Target, a DUF2489 domain-containing protein from Gammaproteobacteria (possibly a single domain of it): MNASERKNITNLAQKIIDGSINIIEGCRQISSLKIEKEMRDNSDFLIIRGFESETDEYPLGIVRKNYNQESLRKLDKEIMTYLNESKPVILEACKNLIKKYGNSNV

Starting antibody Fv: VH: EVQLQQSGAEVVRSGASVKLSCTASGFTFDELFIHWVKQRPEKGLEWIGWILGPDRTNYVPKFQGKATMTADTSSNTAYLQLSSLTSEDTAVYYCNAMFQDGLKPEDYWGQGTLVTVSA VL: DIVMTQSQKFMSTSVGDRVSITCKASQNIGNDLAWYQQKPGQSPKLMIYSASSRHTGVPDRFTGSGSGTDFTLTISNMQSEDLADYFCQQRFDTPSTFGAGTKLELK

Predicted starting complex, target first:
Amino acid sequence: MNASERKNITNLAQKIIDGSINIIEGCRQISSLKIEKEMRDNSDFLIIRGFESETDEYPLGIVRKNYNQESLRKLDKEIMTYLNESKPVILEACKNLIKKYGNSNV
Amino acid sequence: EVQLQQSGAEVVRSGASVKLSCTASGFTFDELFIHWVKQRPEKGLEWIGWILGPDRTNYVPKFQGKATMTADTSSNTAYLQLSSLTSEDTAVYYCNAMFQDGLKPEDYWGQGTLVTVSA
Amino acid sequence: DIVMTQSQKFMSTSVGDRVSITCKASQNIGNDLAWYQQKPGQSPKLMIYSASSRHTGVPDRFTGSGSGTDFTLTISNMQSEDLADYFCQQRFDTPSTFGAGTKLELK
């Protein structure tokens, strides 16, 4: 895995933890990375891919205008329950990715 | 309720060092990044870096060597040390915690600490 | 680093006016833009995230728009409590960077 790929992973992981990107979109972007071996074999990537799989139908961004407001309220309520349960595990996975692939050392 | 309380204003001589503190309440320090931000008049806001728990740090390159971030998890306090001070270091320094609550960002800032570097 | 440019340093306005503050990014940042409000002696306060989403408790008169490189914060029906310094911030890439600010003043 090259330096550009490592920077991309750690940038996305940091943005998820500090809320600069919403957690569903962040995990979608991590899951779309072309890092076949790590995506298959690393438990933190497996956790993130599992979360992405469970949330892949949830509407984000411009596609939300294709839904009526009552449907969006129902979807948002359902996803919030799942997020509250999943967030600690996803954040831990993101911290582990930063630890493994980040530029460490002072 | 999340709160970040920063140490008081400092007047320090050029060439000296200063250590600023940021004490968090309403969350466990090792769960969230604590960011440090420098604000000068006319220069805007600049990220210095972040600390996660006592042992993970990341510095924006221009602050490497200038800034040292540490933390004491028992007192839920983060520290920013600035070394070899010059007039360019005169600024307000903020600590900041950002995280997601559900899908929405939450953003908390300390009140800021003014550092004034004198000749 | 991504440079965020706010070309208007000061804007004179009156209560009830519609005010538009602009921000330009030096590269495409999608919608990864936030707007902050800062009053004298206070820390920054998040107003808009993701270019157009209002943060909790922000009045409807604050509207964020734009994507890519050109972004606008619009305040309709300007109120005296809206007099402040306004900064844009890109959250697209590290290090995150801010515009220099636009200060609203009473005419």

The site is a mostly helical surface with a loop at target Gly19 to Asn22. Heavy-chain CDR-H3 lies against that loop, CDR-H1 meets target Gln14 and Ile17, and CDR-H2 reaches target Lys95, Ile98 and Lys99. The light chain covers target Lys15 and Ser20. Numbering runs sequentially along each chain, not by an antibody scheme. All structures and outcomes here are predictions, not measurements.

Heavy-chain Q100F, in CDR-H3, ranks far worse than the starting design. Gln100 hydrogen-bonds to the backbone of target Ile16, Ile21 and Ile23 while resting against the loop. Phenylalanine has no polar group to make such bonds, a likely reason for the drop, though the mutant cannot be placed reliably on the target.

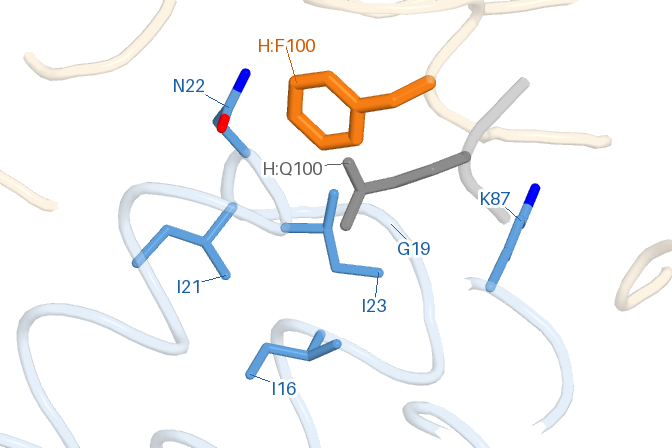
Heavy-chain Q100F near target Ile16, Ile21 and Ile23, with the old side chain gray, the new one orange and target residues blue. Each close-up shows one of several predicted models, with close polar atoms joined by dashes; some don't hold up in repeat predictions, and the text doesn't count them.

With heavy-chain Q100H, predicted affinity is lower. The binding geometry is uncertain. Histidine can donate and accept hydrogen bonds, but its ring may not present those groups where the target backbone needs them.

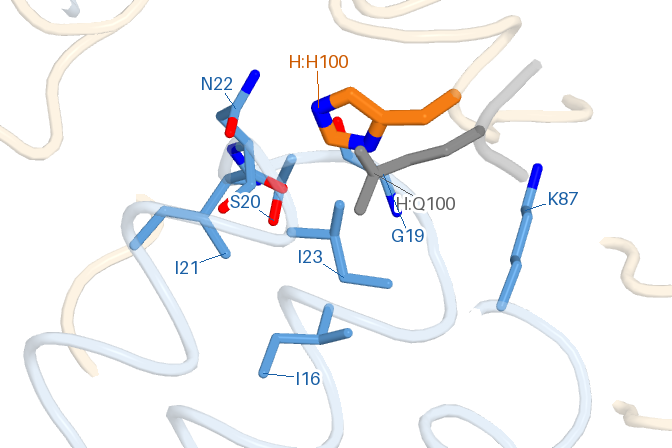
Heavy-chain Q100H beside target Ile16 and Gly19 to Ile23.

Heavy-chain L103I gives a far poorer predicted binder. Leu103, also in CDR-H3, nestles among target Asn22, Ile24, Tyr58 and Leu83, whereas the mutant has no dependable pose. Isoleucine is just as large and similarly hydrophobic but branches closer to the backbone, which suggests that shape matters here.

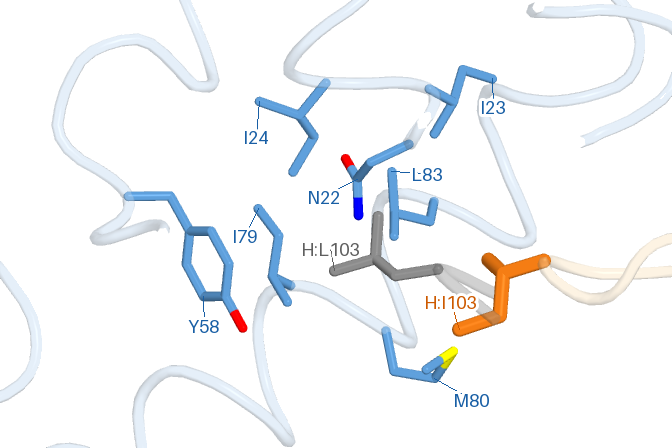
Heavy-chain L103I among target Asn22, Ile24, Tyr58 and Leu83.

For heavy-chain M98P + light-chain D93E, computed binding goes down sharply. Heavy-chain Met98 leans on target Asp18, and light-chain Asp93 only grazes target Lys7 and Asn11. The new contacts cannot be read with confidence. Proline may distort the base of CDR-H3, but the effects of the two swaps cannot be separated.

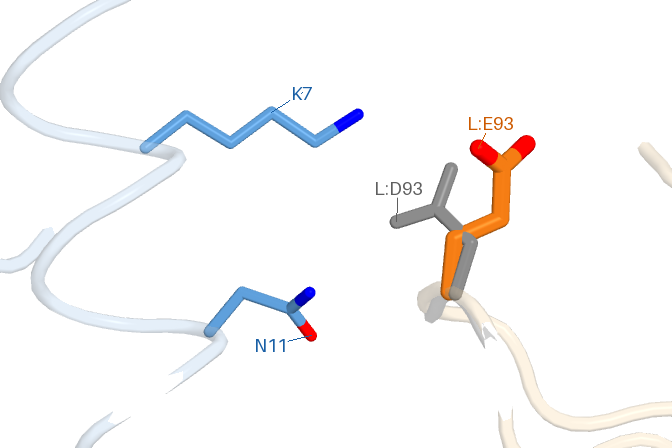
Light-chain D93E, laid onto the earlier design's pose, near target Lys7 and Asn11.

The heavy-chain W50Q mutant ranks much worse. In CDR-H2, Trp50 hydrogen-bonds to target Gln14 and lies against both it and target Ile98. Glutamine keeps a hydrogen-bond donor but gives up the broad ring, so lost packing is a plausible cause, with no trustworthy pose to confirm it.

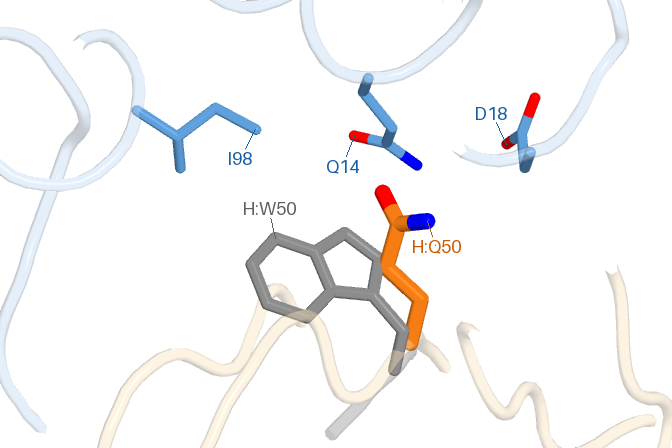
Heavy-chain W50Q, overlaid on the earlier pose, with target Gln14, Asp18 and Ile98.

Heavy-chain L52E + R56E lowers predicted affinity. These CDR-H2 residues rest on target Lys95 and Lys99, respectively. Glutamates might seem natural partners for lysines, yet the mutant's placement is unresolved. Opposite charges on a solvent-exposed surface may not repay the packing they replace.

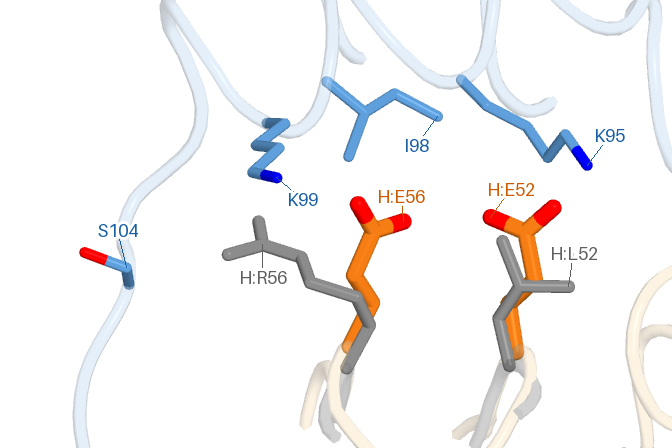
Heavy-chain L52E + R56E, overlaid on the earlier pose, with target Lys95, Ile98 and Lys99.

Heavy-chain G53E + F99G ranks better. Gly53 has no steady contact, and Glu53 just brushes target Lys95. Position 99 hydrogen-bonds to target Asp18 backbone to backbone, and glycine keeps that bond without the ring. The gain could reflect a mild attraction to the lysine or more freedom in CDR-H3, but the contacts do not decide it. Both swaps carry forward into the best design so far.

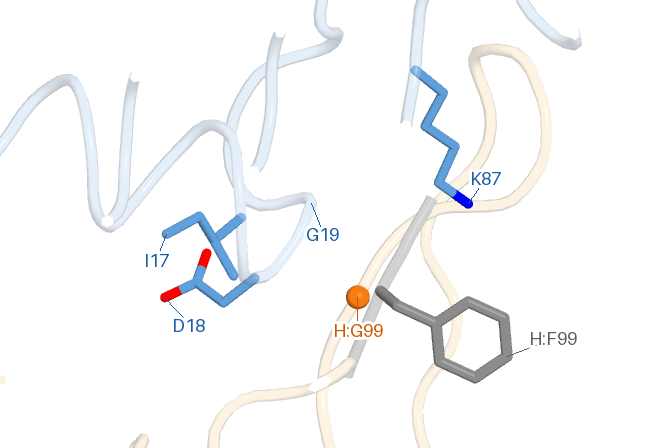
Heavy-chain F99G beside target Ile17, Asp18, Gly19 and Lys87.

With light-chain F92D, in CDR-L3, computed binding goes up. Phe92 uses only its backbone, hydrogen-bonding to target Asn11 and Lys15. Aspartate retains the bond to Asn11 and forms a salt bridge with Lys15, so the benefit probably comes from a side chain that now complements the nearby charge. The swap is kept.

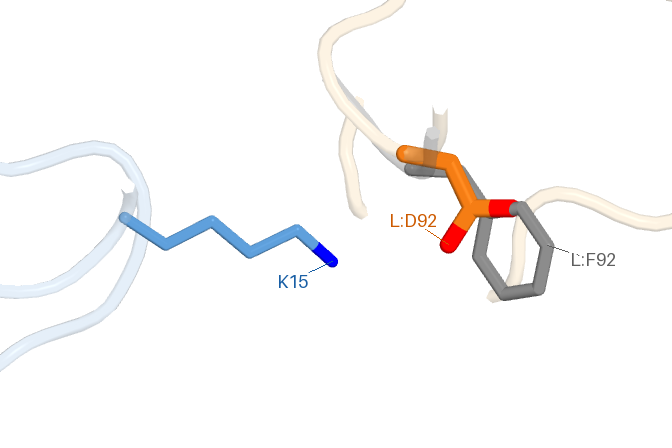
Light-chain F92D next to target Lys15.

Heavy-chain G99D is a poorer predicted binder than the best design so far. Asp99 gains a salt bridge with target Lys87 but loses the backbone bond to target Asp18. Elsewhere, heavy-chain Phe33 reaches target Ile98 and heavy-chain His35 bonds to target Asp18. The backbone pairing, which both phenylalanine and glycine support, appears to be worth more than these additions.

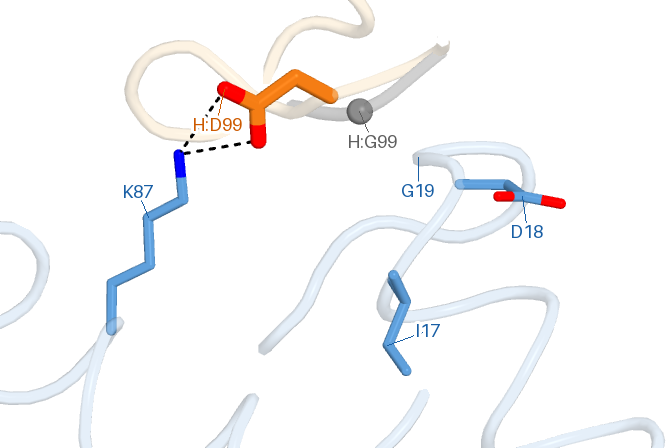
Heavy-chain G99D with target Asp18 and Lys87.

Heavy-chain D30W + Q100W leaves predicted affinity about the same. Position 30 holds its backbone bond to target Lys95. Trp100 loses the bonds to target Ile21 and Ile23, keeps those to target Ile16 and Lys87, and adds packing against target Lys87 and Leu91. Contacts also shift around heavy-chain Phe33, Trp50 and Arg56. A large ring can therefore fit at position 100 in the model, perhaps because the indole offers both a well-placed donor and extra surface, although Trp30 could be masking a cost. Neither swap is kept.

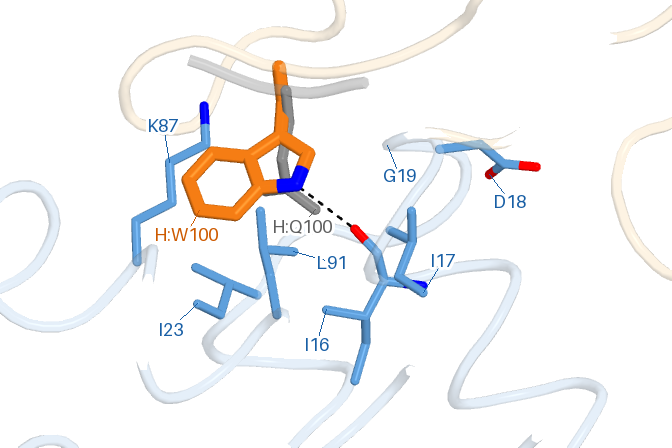
Heavy-chain Q100W among target Ile16, Ile23, Lys87 and Leu91.

Predicted affinity is higher for heavy-chain F33L + light-chain D32V. In CDR-H1, Leu33 stays against target Gln14 and Asp18 but lets go of target Ile17. In CDR-L1, Val32 trades a salt bridge with target Lys15 for close contact with target Ser20 and Ile21. Heavy-chain His35 gains a hydrogen bond to target Asp18, and heavy-chain Arg56 one to the target Lys99 backbone, while light-chain Asp93 loses a salt bridge with target Lys7. With light-chain Asp92 already paired to Lys15, a second acid may be dispensable. Neither swap can claim the gain alone, and both join the best design so far.

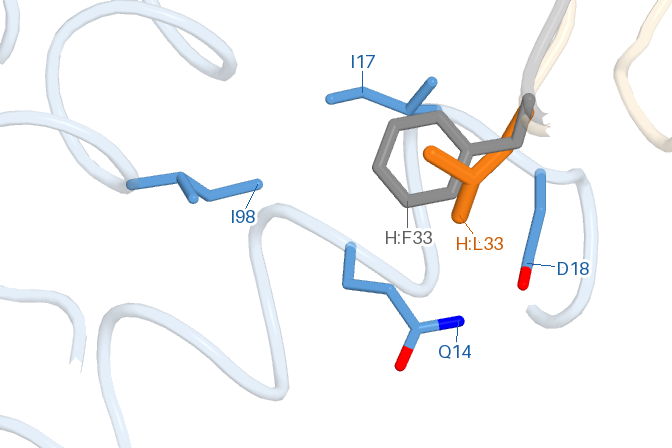
Heavy-chain F33L with target Gln14, Ile17, Asp18 and Ile98.

Heavy-chain L33V + light-chain R91I ranks far worse. Before the swaps, heavy-chain Leu33 touches target Gln14 and Asp18, and light-chain Arg91 lies against target Ser20. Afterward, no reliable arrangement emerges. Both replacements are shorter and branch near the backbone, so either could spoil the fit.

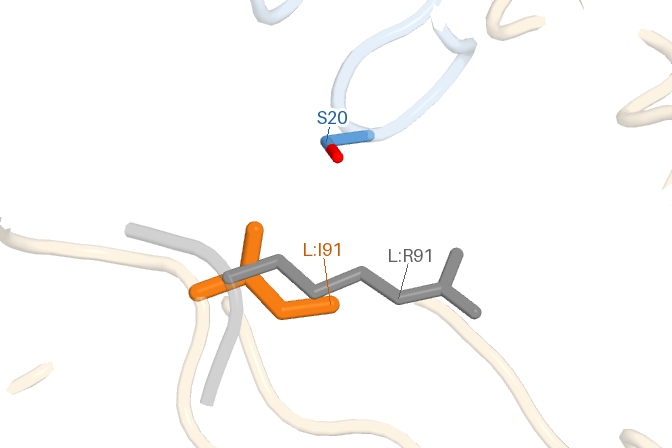
Light-chain R91I, overlaid on the earlier pose, beside target Ser20.

Computed binding holds roughly steady with heavy-chain R56K + D101N. Lys56 still rests on target Ile98 but lacks arginine's hydrogen bonds to the backbone of target Lys99 and Asn103. Position 101 skims target Lys87 either way, and light-chain Asp93 regains its salt bridge with target Lys7. The arginine's bonds seem to be either minor or compensated. The pair is not carried forward.

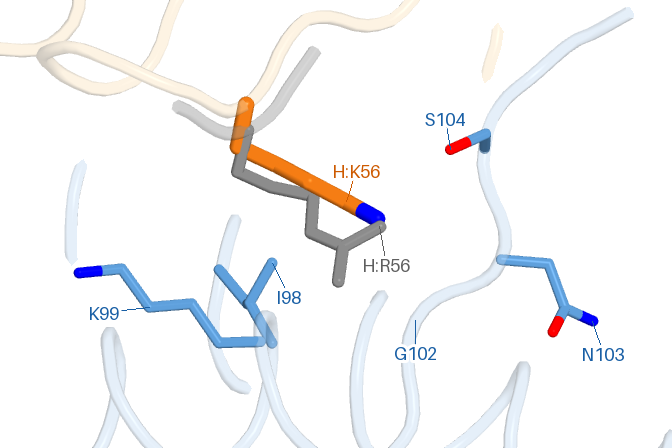
Heavy-chain R56K near target Ile98, Lys99 and Asn103.

Light-chain R91E makes a much poorer predicted binder. Arginine's modest contact with target Ser20 hardly explains so large a drop, and the mutant's pose is uncertain. Taken with the mutant containing R91I, this suggests that arginine's length or positive charge helps organize this part of the interface.

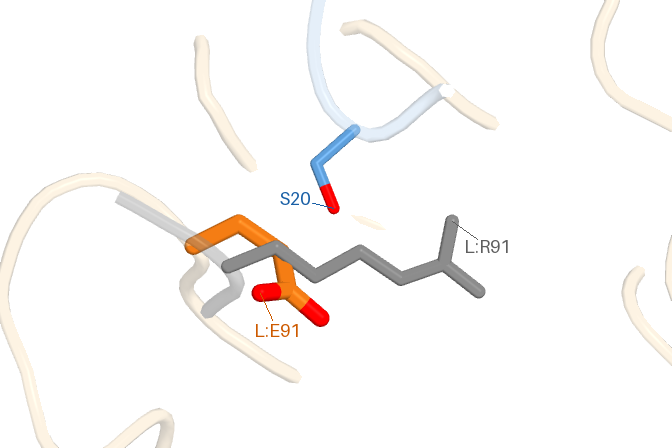
Light-chain R91E, overlaid on the earlier pose, next to target Ser20.

With heavy-chain Q100E, predicted affinity is far lower. Glu100 keeps the hydrogen bond to the target Ile23 backbone but loses those to target Ile16 and Ile21. Among other shifts, heavy-chain His35 loses its bond to target Asp18. Glutamate has nearly glutamine's shape but cannot donate to backbone carbonyls. Phenylalanine shares that lack and also fares very badly, while histidine and tryptophan, which have donors, appear in mutants that lose less or hold level.

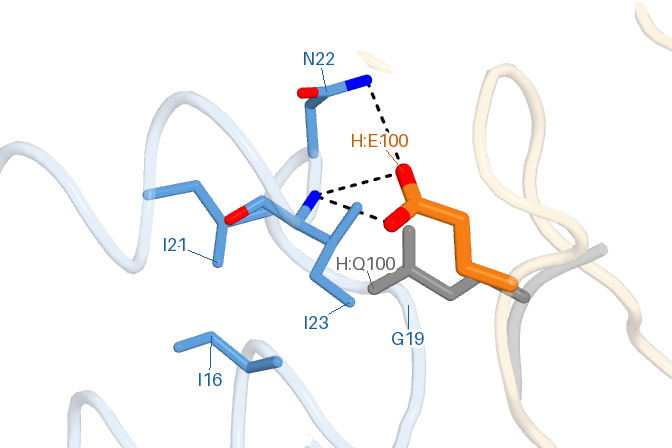
Heavy-chain Q100E with target Ile16, Ile21, Asn22 and Ile23.

The light-chain D92S mutant ranks worse. Serine preserves the backbone bond to target Asn11 but loses both the salt bridge and the backbone bond to target Lys15. CDR-H3 picks up contacts with target Ile23 and Met80, while heavy-chain His35 parts from target Asp18 and light-chain Val32 from target Ile21. Aspartate outranks both serine and phenylalanine here, which points to its charge.

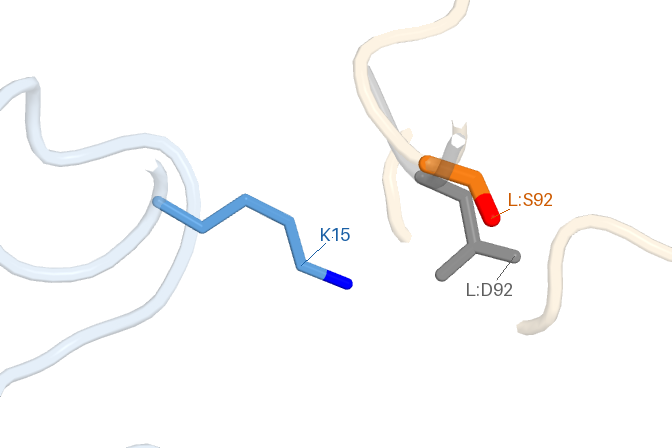
Light-chain D92S beside target Lys15.

Heavy-chain P105G + light-chain T94M sends computed binding down steeply. Heavy-chain position 105 only grazes target Gly19 before and after, and light-chain Met94 adds a faint touch on target Gln14 to those on target Lys7 and Asn11. These contacts do not explain the result. Glycine may loosen CDR-H3, or methionine may disturb CDR-L3.

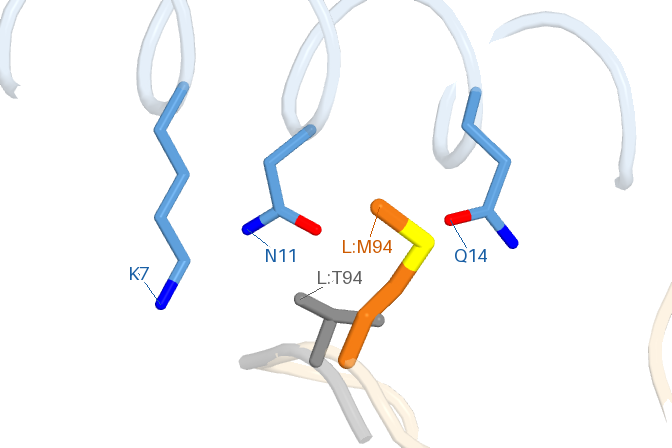
Light-chain T94M near target Lys7, Asn11 and Gln14.

The best design overall carries heavy-chain F33L + G53E + F99G and light-chain D32V + F92D. It ranks far better than the start, and its interface is predicted with confidence.

Final sequence: VH: EVQLQQSGAEVVRSGASVKLSCTASGFTFDELLIHWVKQRPEKGLEWIGWILEPDRTNYVPKFQGKATMTADTSSNTAYLQLSSLTSEDTAVYYCNAMGQDGLKPEDYWGQGTLVTVSA VL: DIVMTQSQKFMSTSVGDRVSITCKASQNIGNVLAWYQQKPGQSPKLMIYSASSRHTGVPDRFTGSGSGTDFTLTISNMQSEDLADYFCQQRDDTPSTFGAGTKLELK

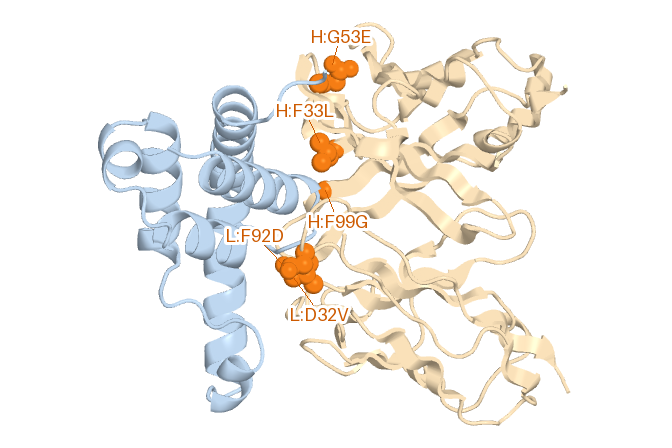
The final complex, with the target pale blue, the binder pale orange and side chains that differ from the start as orange spheres.

The predictions favor a binder anchored by CDR-H3 on the target loop and its flanks. Heavy-chain position 100 is best served by a well-placed hydrogen-bond donor for the target backbone, with glutamine the best-supported choice. Heavy-chain Leu103 suits the patch formed by target Ile24, Tyr58 and Leu83, and heavy-chain position 99 should preserve its backbone bond to target Asp18, for which glycine suffices.

Around that anchor, the predictions favor heavy-chain Trp50 on target Gln14, light-chain Arg91 by target Ser20, and light-chain Asp92 facing target Lys15. Heavy-chain Leu33 and light-chain Val32 are favored as a pair. They disfavor phenylalanine, glutamate or histidine at heavy-chain 100, isoleucine at heavy-chain 103, and charge reversal at light-chain 91. Acids placed near target lysines at the expense of packing or backbone bonds are best avoided. Adding or removing proline in CDR-H3 also calls for caution, though that evidence comes only from paired swaps.